The target is an HTH domain-containing protein from Enterobacterales.

Target sequence: MASRRKSELEQMVIEVLKRSKEPLSLLKITEKIIEVAPSLLRGATPSNSLYSIIYKREKRREADGDAAVFLRLNKGRLVYYTLADKKK

Starting binder sequence: QELEDEIEDIDDMLKHLQQQKEALVEALRAGNLSGEELKEVKEQLREVAMMIRFWERRRAELAAAAAQQ

Every verdict on binding below rests on a score predicted for the interface, and the structures are computed too; nothing here was measured.

Trial 1. Does E40F + F54I, two changes on the binder's second helix made to the starting design, reduce binding to the target?

Result: Yes, it is predicted to reduce it, and by a wide margin. In the starting design, which serves as the first reference, binder Glu40 packs against target Leu78 and binder Phe54 packs against target Asn48. With both changes in place, the model no longer settles on a reliable position for either new side chain, so the old contacts cannot be counted on. Because the two changes arrive together, the loss cannot be assigned to one of them. The starting design remains the reference.

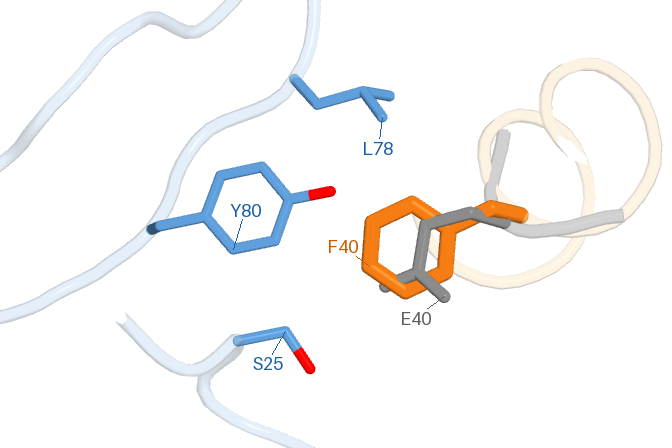
Close-up of E40F, with the old side chain in gray, the new one in orange and target residues Ser25, Leu78 and Tyr80 in blue. Throughout, dashed lines are the polar contacts of just the one model drawn; a bond that most other predictions lack is treated as absent in the text.

Trial 2. Report the expected binding outcome of L17V, on the binder's first helix, relative to the reference.

Result: Likely impaired relative to the reference, and heavily so. Binder Leu17 packs against the ring of target Tyr51. Val17 is also nonpolar, but the model gives it no dependable placement at the interface. A plausible reason is size: valine is shorter than leucine and may not fill the same space beside the tyrosine. The change is dropped.

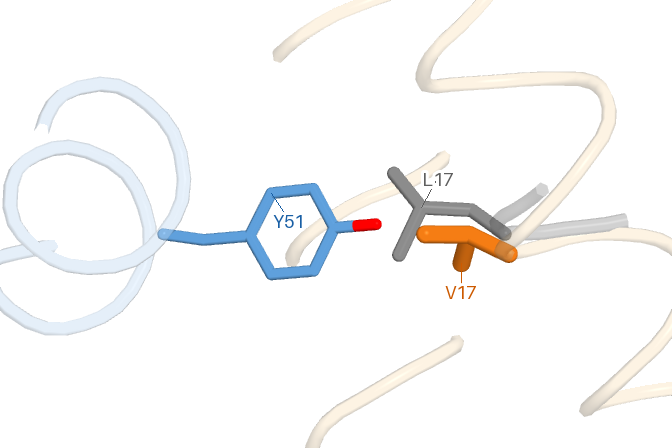
Close-up of L17V beside target Tyr51.

Trial 3. Is E37Y, near the start of the binder's second helix, deleterious to binding of the target?

Result: No; it is predicted to be advantageous, a clear gain. Glu37 has no lasting contact with the target. Tyr37 packs against target Leu78, and its side chain hydrogen-bonds to the backbone of target Arg77. The likely benefit is that tyrosine offers both an aromatic ring for the leucine and a polar group for the backbone. Elsewhere, binder Glu43 now packs against target Leu27, and binder Phe54 against target Thr45. E37Y is carried forward, and the design containing it becomes the reference.

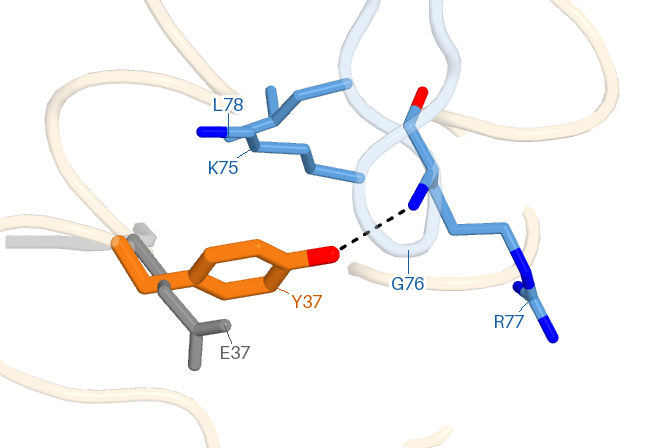
Close-up of E37Y, with target residues Lys75, Gly76, Arg77 and Leu78.

Trial 4. Does E40Y, one turn further along the same binder helix, reduce binding to the target?

Result: Yes, it is predicted to reduce it, by a large amount. Glu40 packs against target Leu78, and so does Tyr40. The listed contact is the same before and after, so the contacts do not explain why the design falls so far. What can be said is that keeping a contact with Leu78 is not enough at this position. The reference stays as it was, with Glu40.

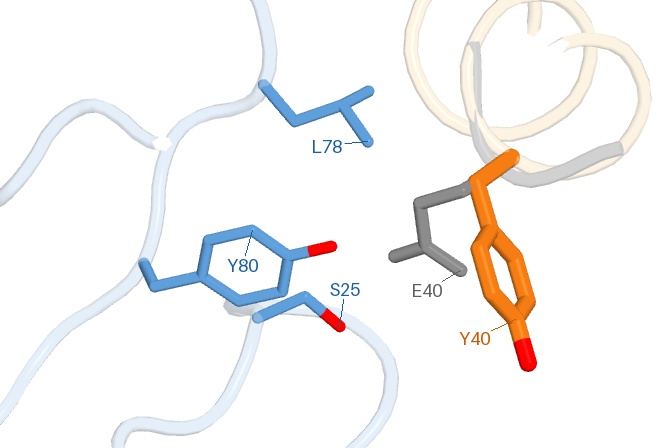
Close-up of E40Y, with target residues Ser25, Leu78 and Tyr80.

Trial 5. Report the expected binding outcome of Q44L, in the middle of the binder's second helix, relative to the reference.

Result: Likely impaired relative to the reference, again by a wide margin. Gln44 does two jobs: it packs against target Leu78, and its side chain hydrogen-bonds to the backbone of target Val79. Leu44 is not placed with any confidence. Leucine is close to glutamine in size but has no polar group, so the probable cost is the hydrogen bond, which it cannot make. Gln44 is kept.

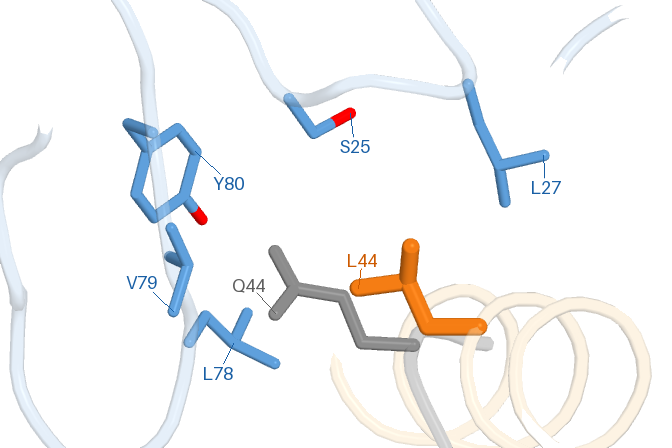
Close-up of Q44L, with target residues Ser25, Leu27, Leu78, Val79 and Tyr80.

Trial 6. Is Q44I, a different nonpolar change at the same binder position, deleterious to binding of the target?

Result: Yes, it is predicted to be deleterious, and strongly. This time the new side chain is placed, and it still packs against target Leu78. The hydrogen bond to the backbone of target Val79 is gone. Binder Glu40 gains a hydrogen bond to target Tyr80, but that does not rescue the design. The result fits the inference from Q44L: nonpolar packing alone does not seem to replace glutamine's polar contact. The reference is unchanged.

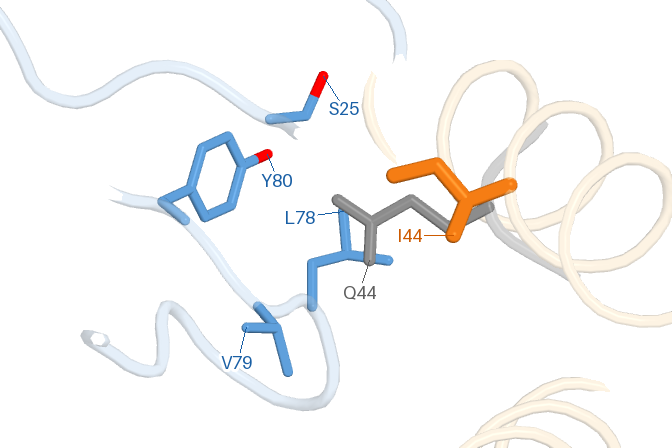
Close-up of Q44I, with target residues Ser25, Leu78, Val79 and Tyr80.

Trial 7. Does L24K, toward the end of the binder's first helix, reduce binding to the target?

Result: No, binding is predicted to hold at about the same level. Leu24 packs against target Arg77. Lys24 keeps that packing and adds a side-chain hydrogen bond to the backbone of Arg77, while binder Glu40 gains one to target Tyr80. These additions bring no predicted benefit. One possible reason is that lysine places a positive charge close to the positively charged arginine, offsetting what the new bonds offer. With no gain, the change is not carried forward.

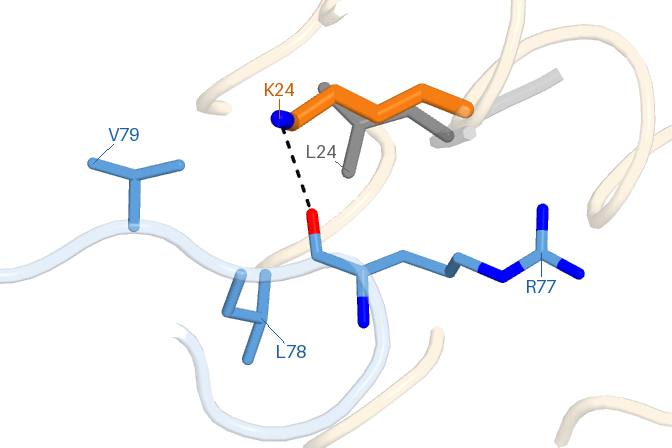
Close-up of L24K, with target residues Arg77, Leu78 and Val79.

Trial 8. Report the expected binding outcome of M13R, on the binder's first helix, relative to the reference.

Result: Likely impaired relative to the reference, by a large amount. Met13 packs against three target residues, Tyr51, Ser52 and Tyr55. Arg13 has no reliable modelled position among them. The likely trouble is a charged side chain where a nonpolar one had been lying against two tyrosines. Met13 stays.

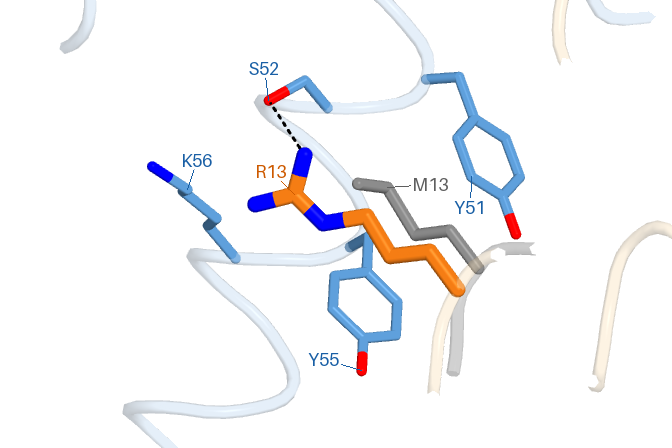
Close-up of M13R, with target residues Tyr51, Ser52, Tyr55 and Lys56.

Trial 9. Is M13D, which puts the opposite charge at the same binder position, deleterious to binding of the target?

Result: Yes, it is predicted to be deleterious, and again the drop is large. Asp13, like Arg13, cannot be placed with confidence, and methionine's packing against target Tyr51, Ser52 and Tyr55 is lost from the model. Since a positive and a negative charge both fail, the sign of the charge is probably not the main issue; losing the nonpolar side chain is the simpler explanation. The reference still has Met13.

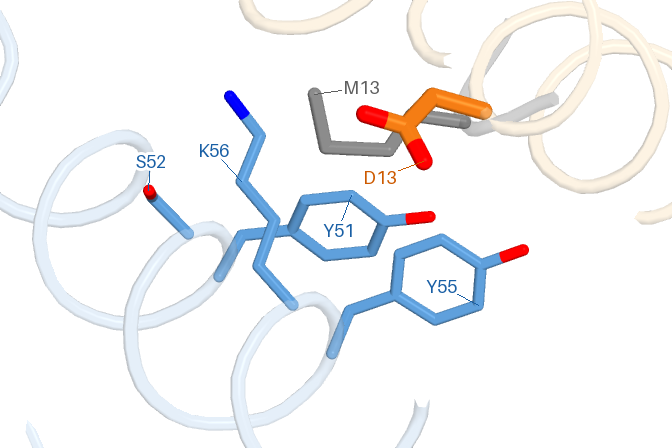
Close-up of M13D, with target residues Tyr51, Ser52, Tyr55 and Lys56.

Trial 10. Does W55F, near the far end of the binder's second helix, reduce binding to the target?

Result: No, it is predicted to increase it, by a clear step. Trp55 hydrogen-bonds to target Asn48 and packs against Asn48 and Ser52. Phe55 gives up the hydrogen bond and the Ser52 contact, keeps its packing on Asn48, and now packs against target Tyr51. The contacts of binder Glu43 with Leu27 and of binder Phe54 with Thr45 also disappear. The improvement therefore comes despite fewer listed contacts; perhaps the smaller aromatic ring simply fits better beside Tyr51. W55F joins E37Y in the reference.

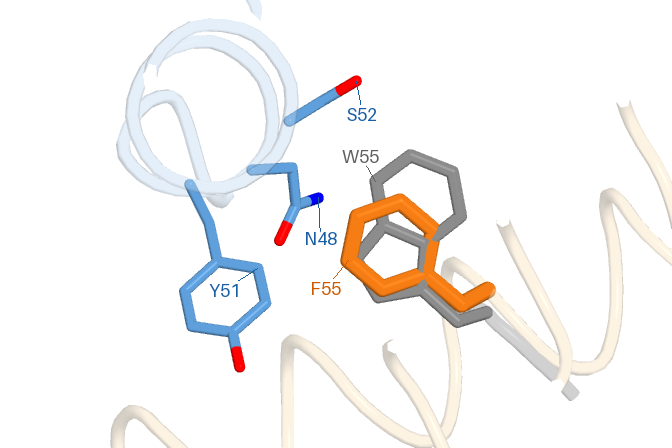
Close-up of W55F, with target residues Asn48, Tyr51 and Ser52.

Trial 11. Report the expected binding outcome of F55M, at the position just changed, relative to the reference.

Result: Likely comparable to the reference. Phe55 packs against target Asn48 and Tyr51; Met55 keeps only Asn48. Other contacts appear: binder Glu43 with target Leu27, binder Phe54 with Thr45, and a hydrogen bond from the backbone of binder Met51 to Asn48. These may make up for the lost Tyr51 contact, and methionine is at least still nonpolar. Phe55 is retained.

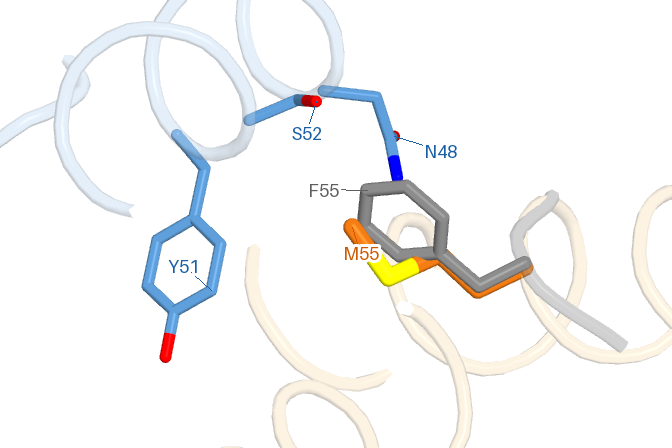
Close-up of F55M, with target residues Asn48, Tyr51 and Ser52.

Trial 12. Is D12Y + Q44I, one change on each binder helix, deleterious to binding of the target?

Result: Yes, it is predicted to be deleterious, by a wide margin. Asp12 hydrogen-bonds to target Tyr55 and packs against it. Gln44 packs against target Leu78 and Val79, and its side chain hydrogen-bonds to the backbone of Val79. Neither replacement has a trustworthy position in the model. Q44I alone gave a large predicted loss against an earlier reference, so it probably contributes here. D12Y has not been tried by itself, and its share is unknown. Neither change is kept.

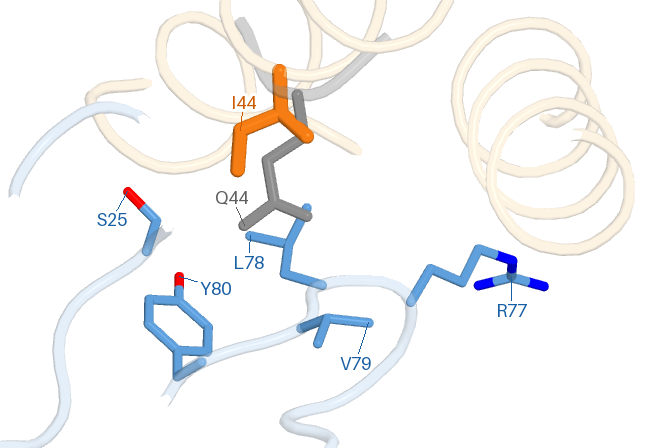
Close-up of Q44I, with target residues Ser25, Arg77, Leu78, Val79 and Tyr80.

Trial 13. Does F55Q, a polar change on the binder's second helix, reduce binding to the target?

Result: Yes, it is predicted to reduce it, plainly though not drastically. Gln55 forms hydrogen bonds to target Asn48 and Ser52, but the packing of Phe55 against Asn48 and Tyr51 is lost. Methionine at this position held its ground and glutamine does not, which suggests that nonpolar character matters more here than extra hydrogen bonds. Phe55 remains in the reference.

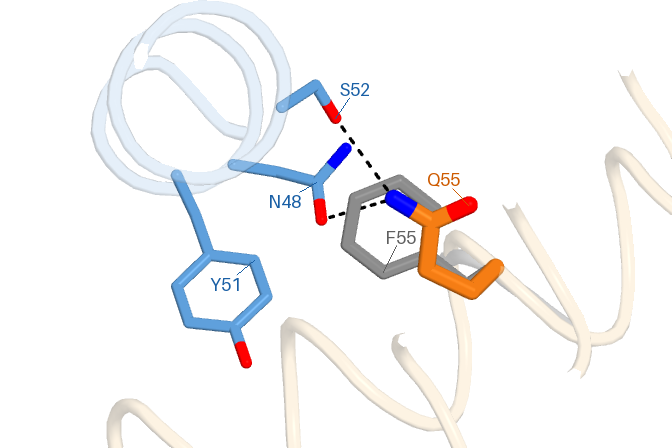
Close-up of F55Q, with target residues Asn48, Tyr51 and Ser52.

Trial 14. Report the expected binding outcome of H16Q, on the binder's first helix, relative to the reference.

Result: Likely improved relative to the reference, by a clear step. His16 makes only marginal contact with target Tyr51. Gln16 hydrogen-bonds to both Tyr51 and target Arg72, and also packs against Arg72. The probable reason is that glutamine's uncharged polar group can bond with both of these neighbors. H16Q is carried forward alongside E37Y and W55F.

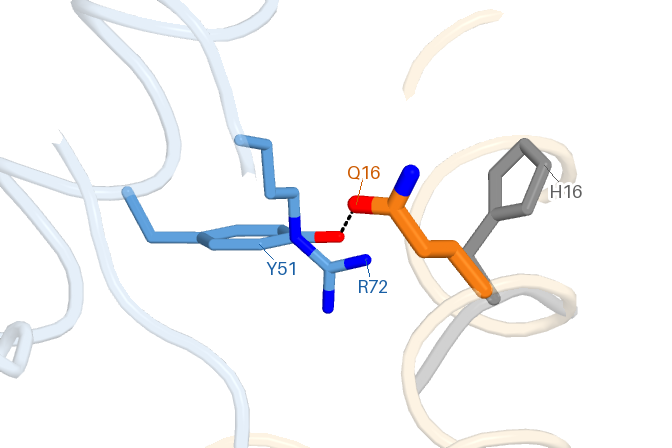
Close-up of H16Q, with target residues Tyr51 and Arg72.

Trial 15. Is A23S, on the binder's first helix, deleterious to binding of the target?

Result: No, it is predicted to be neutral. The backbone of residue 23 hydrogen-bonds to target Arg77 whether the side chain is alanine or serine. Ser23 adds a second hydrogen bond, from its side chain, to the same arginine. That addition does not lift the prediction, perhaps because Arg77 is already well engaged by the binder. Ala23 is kept.

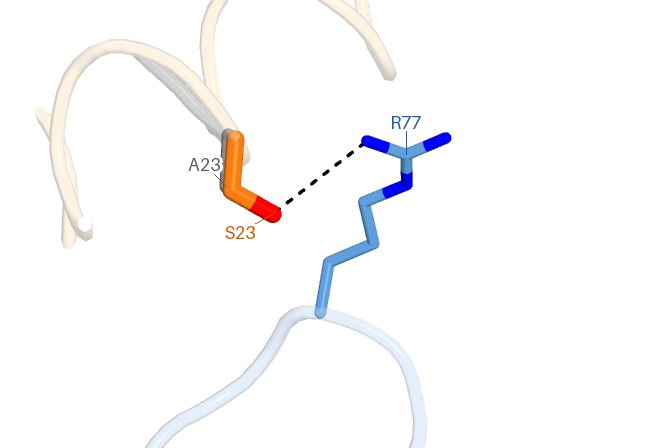
Close-up of A23S, with target residue Arg77.

Trial 16. Does M13S + E43I, one change on each binder helix, reduce binding to the target?

Result: Yes, it is predicted to reduce it, by a plain margin. Ser13 still packs against target Tyr51 but loses methionine's contacts with Ser52 and Tyr55. Residue 43 only grazes target Leu27, before and after. The salt bridge between binder Glu6 and target Lys56 also goes. New contacts from binder Met51 to Ser47 and Asn48, and from binder Phe54 to Thr45, do not compensate. Serine's small, polar side chain is a likely contributor, but the pair was tested together, so the blame cannot be divided. The reference is unchanged.

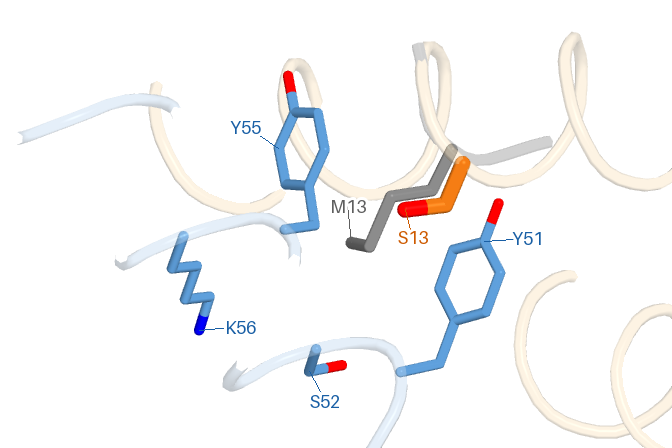
Close-up of M13S, with target residues Tyr51, Ser52, Tyr55 and Lys56.

Trial 17. Report the expected binding outcome of A30E + F54G, at the end of the binder's first helix and late in its second, relative to the reference.

Result: Likely improved relative to the reference, by a clear step. Ala30 has no lasting contact with the target, while Glu30 forms a salt bridge with target Arg77. Phe54 packs against target Asn48; Gly54, with no side chain to speak of, hardly meets it. Binder Met51 now packs against Ser47, and its backbone hydrogen-bonds to Asn48, while Gln16 loses its hydrogen bond to Arg72. The new pairing of opposite charges is an appealing explanation, but neither change was tested alone. Both are carried forward.

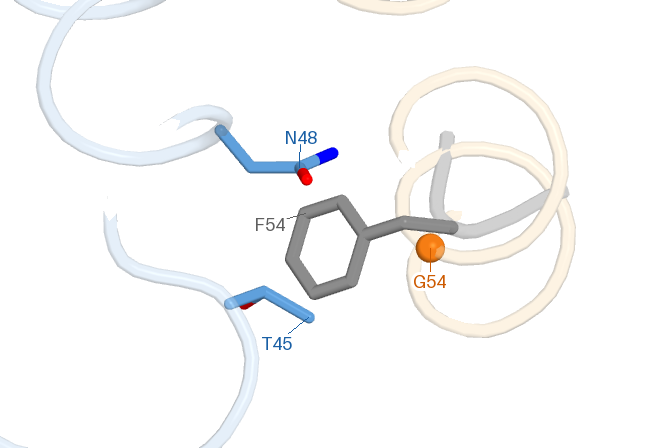
Close-up of F54G, with target residues Thr45 and Asn48.

Trial 18. Is L14I, on the binder's first helix, deleterious to binding of the target?

Result: No, it is predicted to be neutral. Neither Leu14 nor Ile14 has a lasting contact with the target. The two side chains are equally nonpolar and the same size, so little change is unsurprising at a position away from the interface. Leu14 is kept.

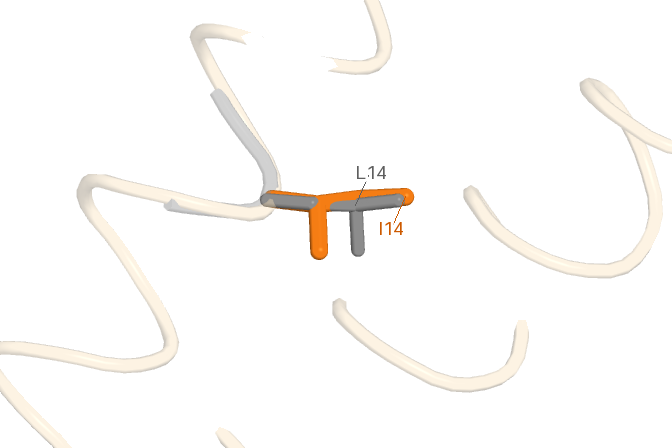
Close-up of L14I, where no target residue is near enough to be drawn.

Trial 19. Does E26Q, late in the binder's first helix, reduce binding to the target?

Result: No, binding is predicted to hold. Glu26 forms a salt bridge with target Arg77; uncharged Gln26 cannot, and only brushes against it. Binder Asp9 also loses its packing on target Lys56. Glu30 pairs with Arg77 as well, which may be why losing one of the two acids costs so little. Glu26 stays in the reference.

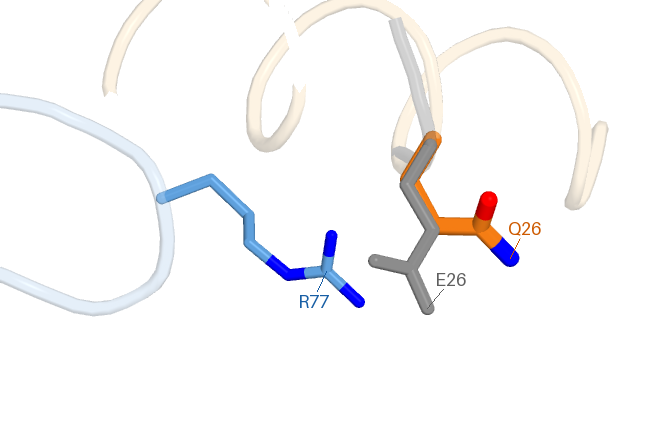
Close-up of E26Q, with target residue Arg77.

The best design overall carries E37Y, W55F, H16Q, A30E and F54G. It is predicted to be far better than the starting design, with a confidently modelled interface, though whether it binds in reality is unknown.

Best binder sequence: QELEDEIEDIDDMLKQLQQQKEALVEALREGNLSGEYLKEVKEQLREVAMMIRGFERRRAELAAAAAQQ

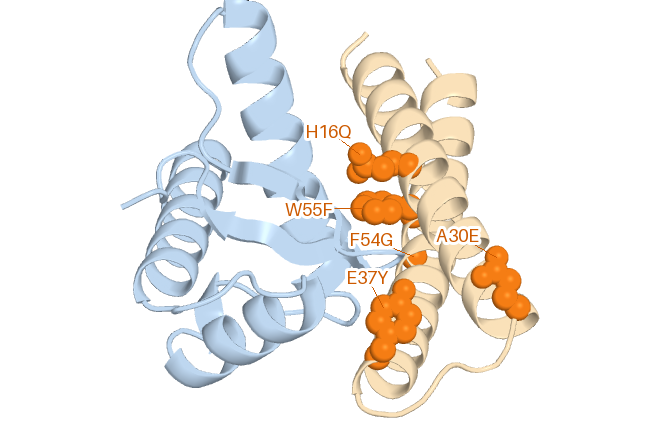
The whole complex, with the target in pale blue, the binder in pale orange and the side chains that differ from the starting design as orange spheres.

What does this target want from a binder? The predictions favor a nonpolar center facing target Tyr51 and its neighbors. At binder position 13, methionine is favored: both charged replacements fall far, and serine falls too, though in company with another change. Position 17 favors leucine over the shorter valine. Position 55 favors phenylalanine over tryptophan and glutamine, with methionine about equal.

Along the target's strand residues Leu78 and Val79, position 44 favors glutamine, which can pack and also hydrogen-bond to the backbone; leucine and isoleucine both lose heavily. Position 37 favors tyrosine over glutamate. Position 40 is best left as glutamate, since tyrosine does badly for reasons the contacts do not show, and phenylalanine failed only as part of a pair.

Around the target's positive charges, the predictions favor glutamine at position 16, near Arg72, and suggest glutamate at position 30, facing Arg77, though that change came together with F54G. Acids at positions 6 and 9 form salt bridges with Lys56 and Lys59, but neither was varied. Extra polar contacts to Arg77 from positions 23 and 24 add nothing in the predictions. The main things to avoid are charge at position 13, purely nonpolar side chains at position 44, and the assumption that one more hydrogen bond must mean better binding.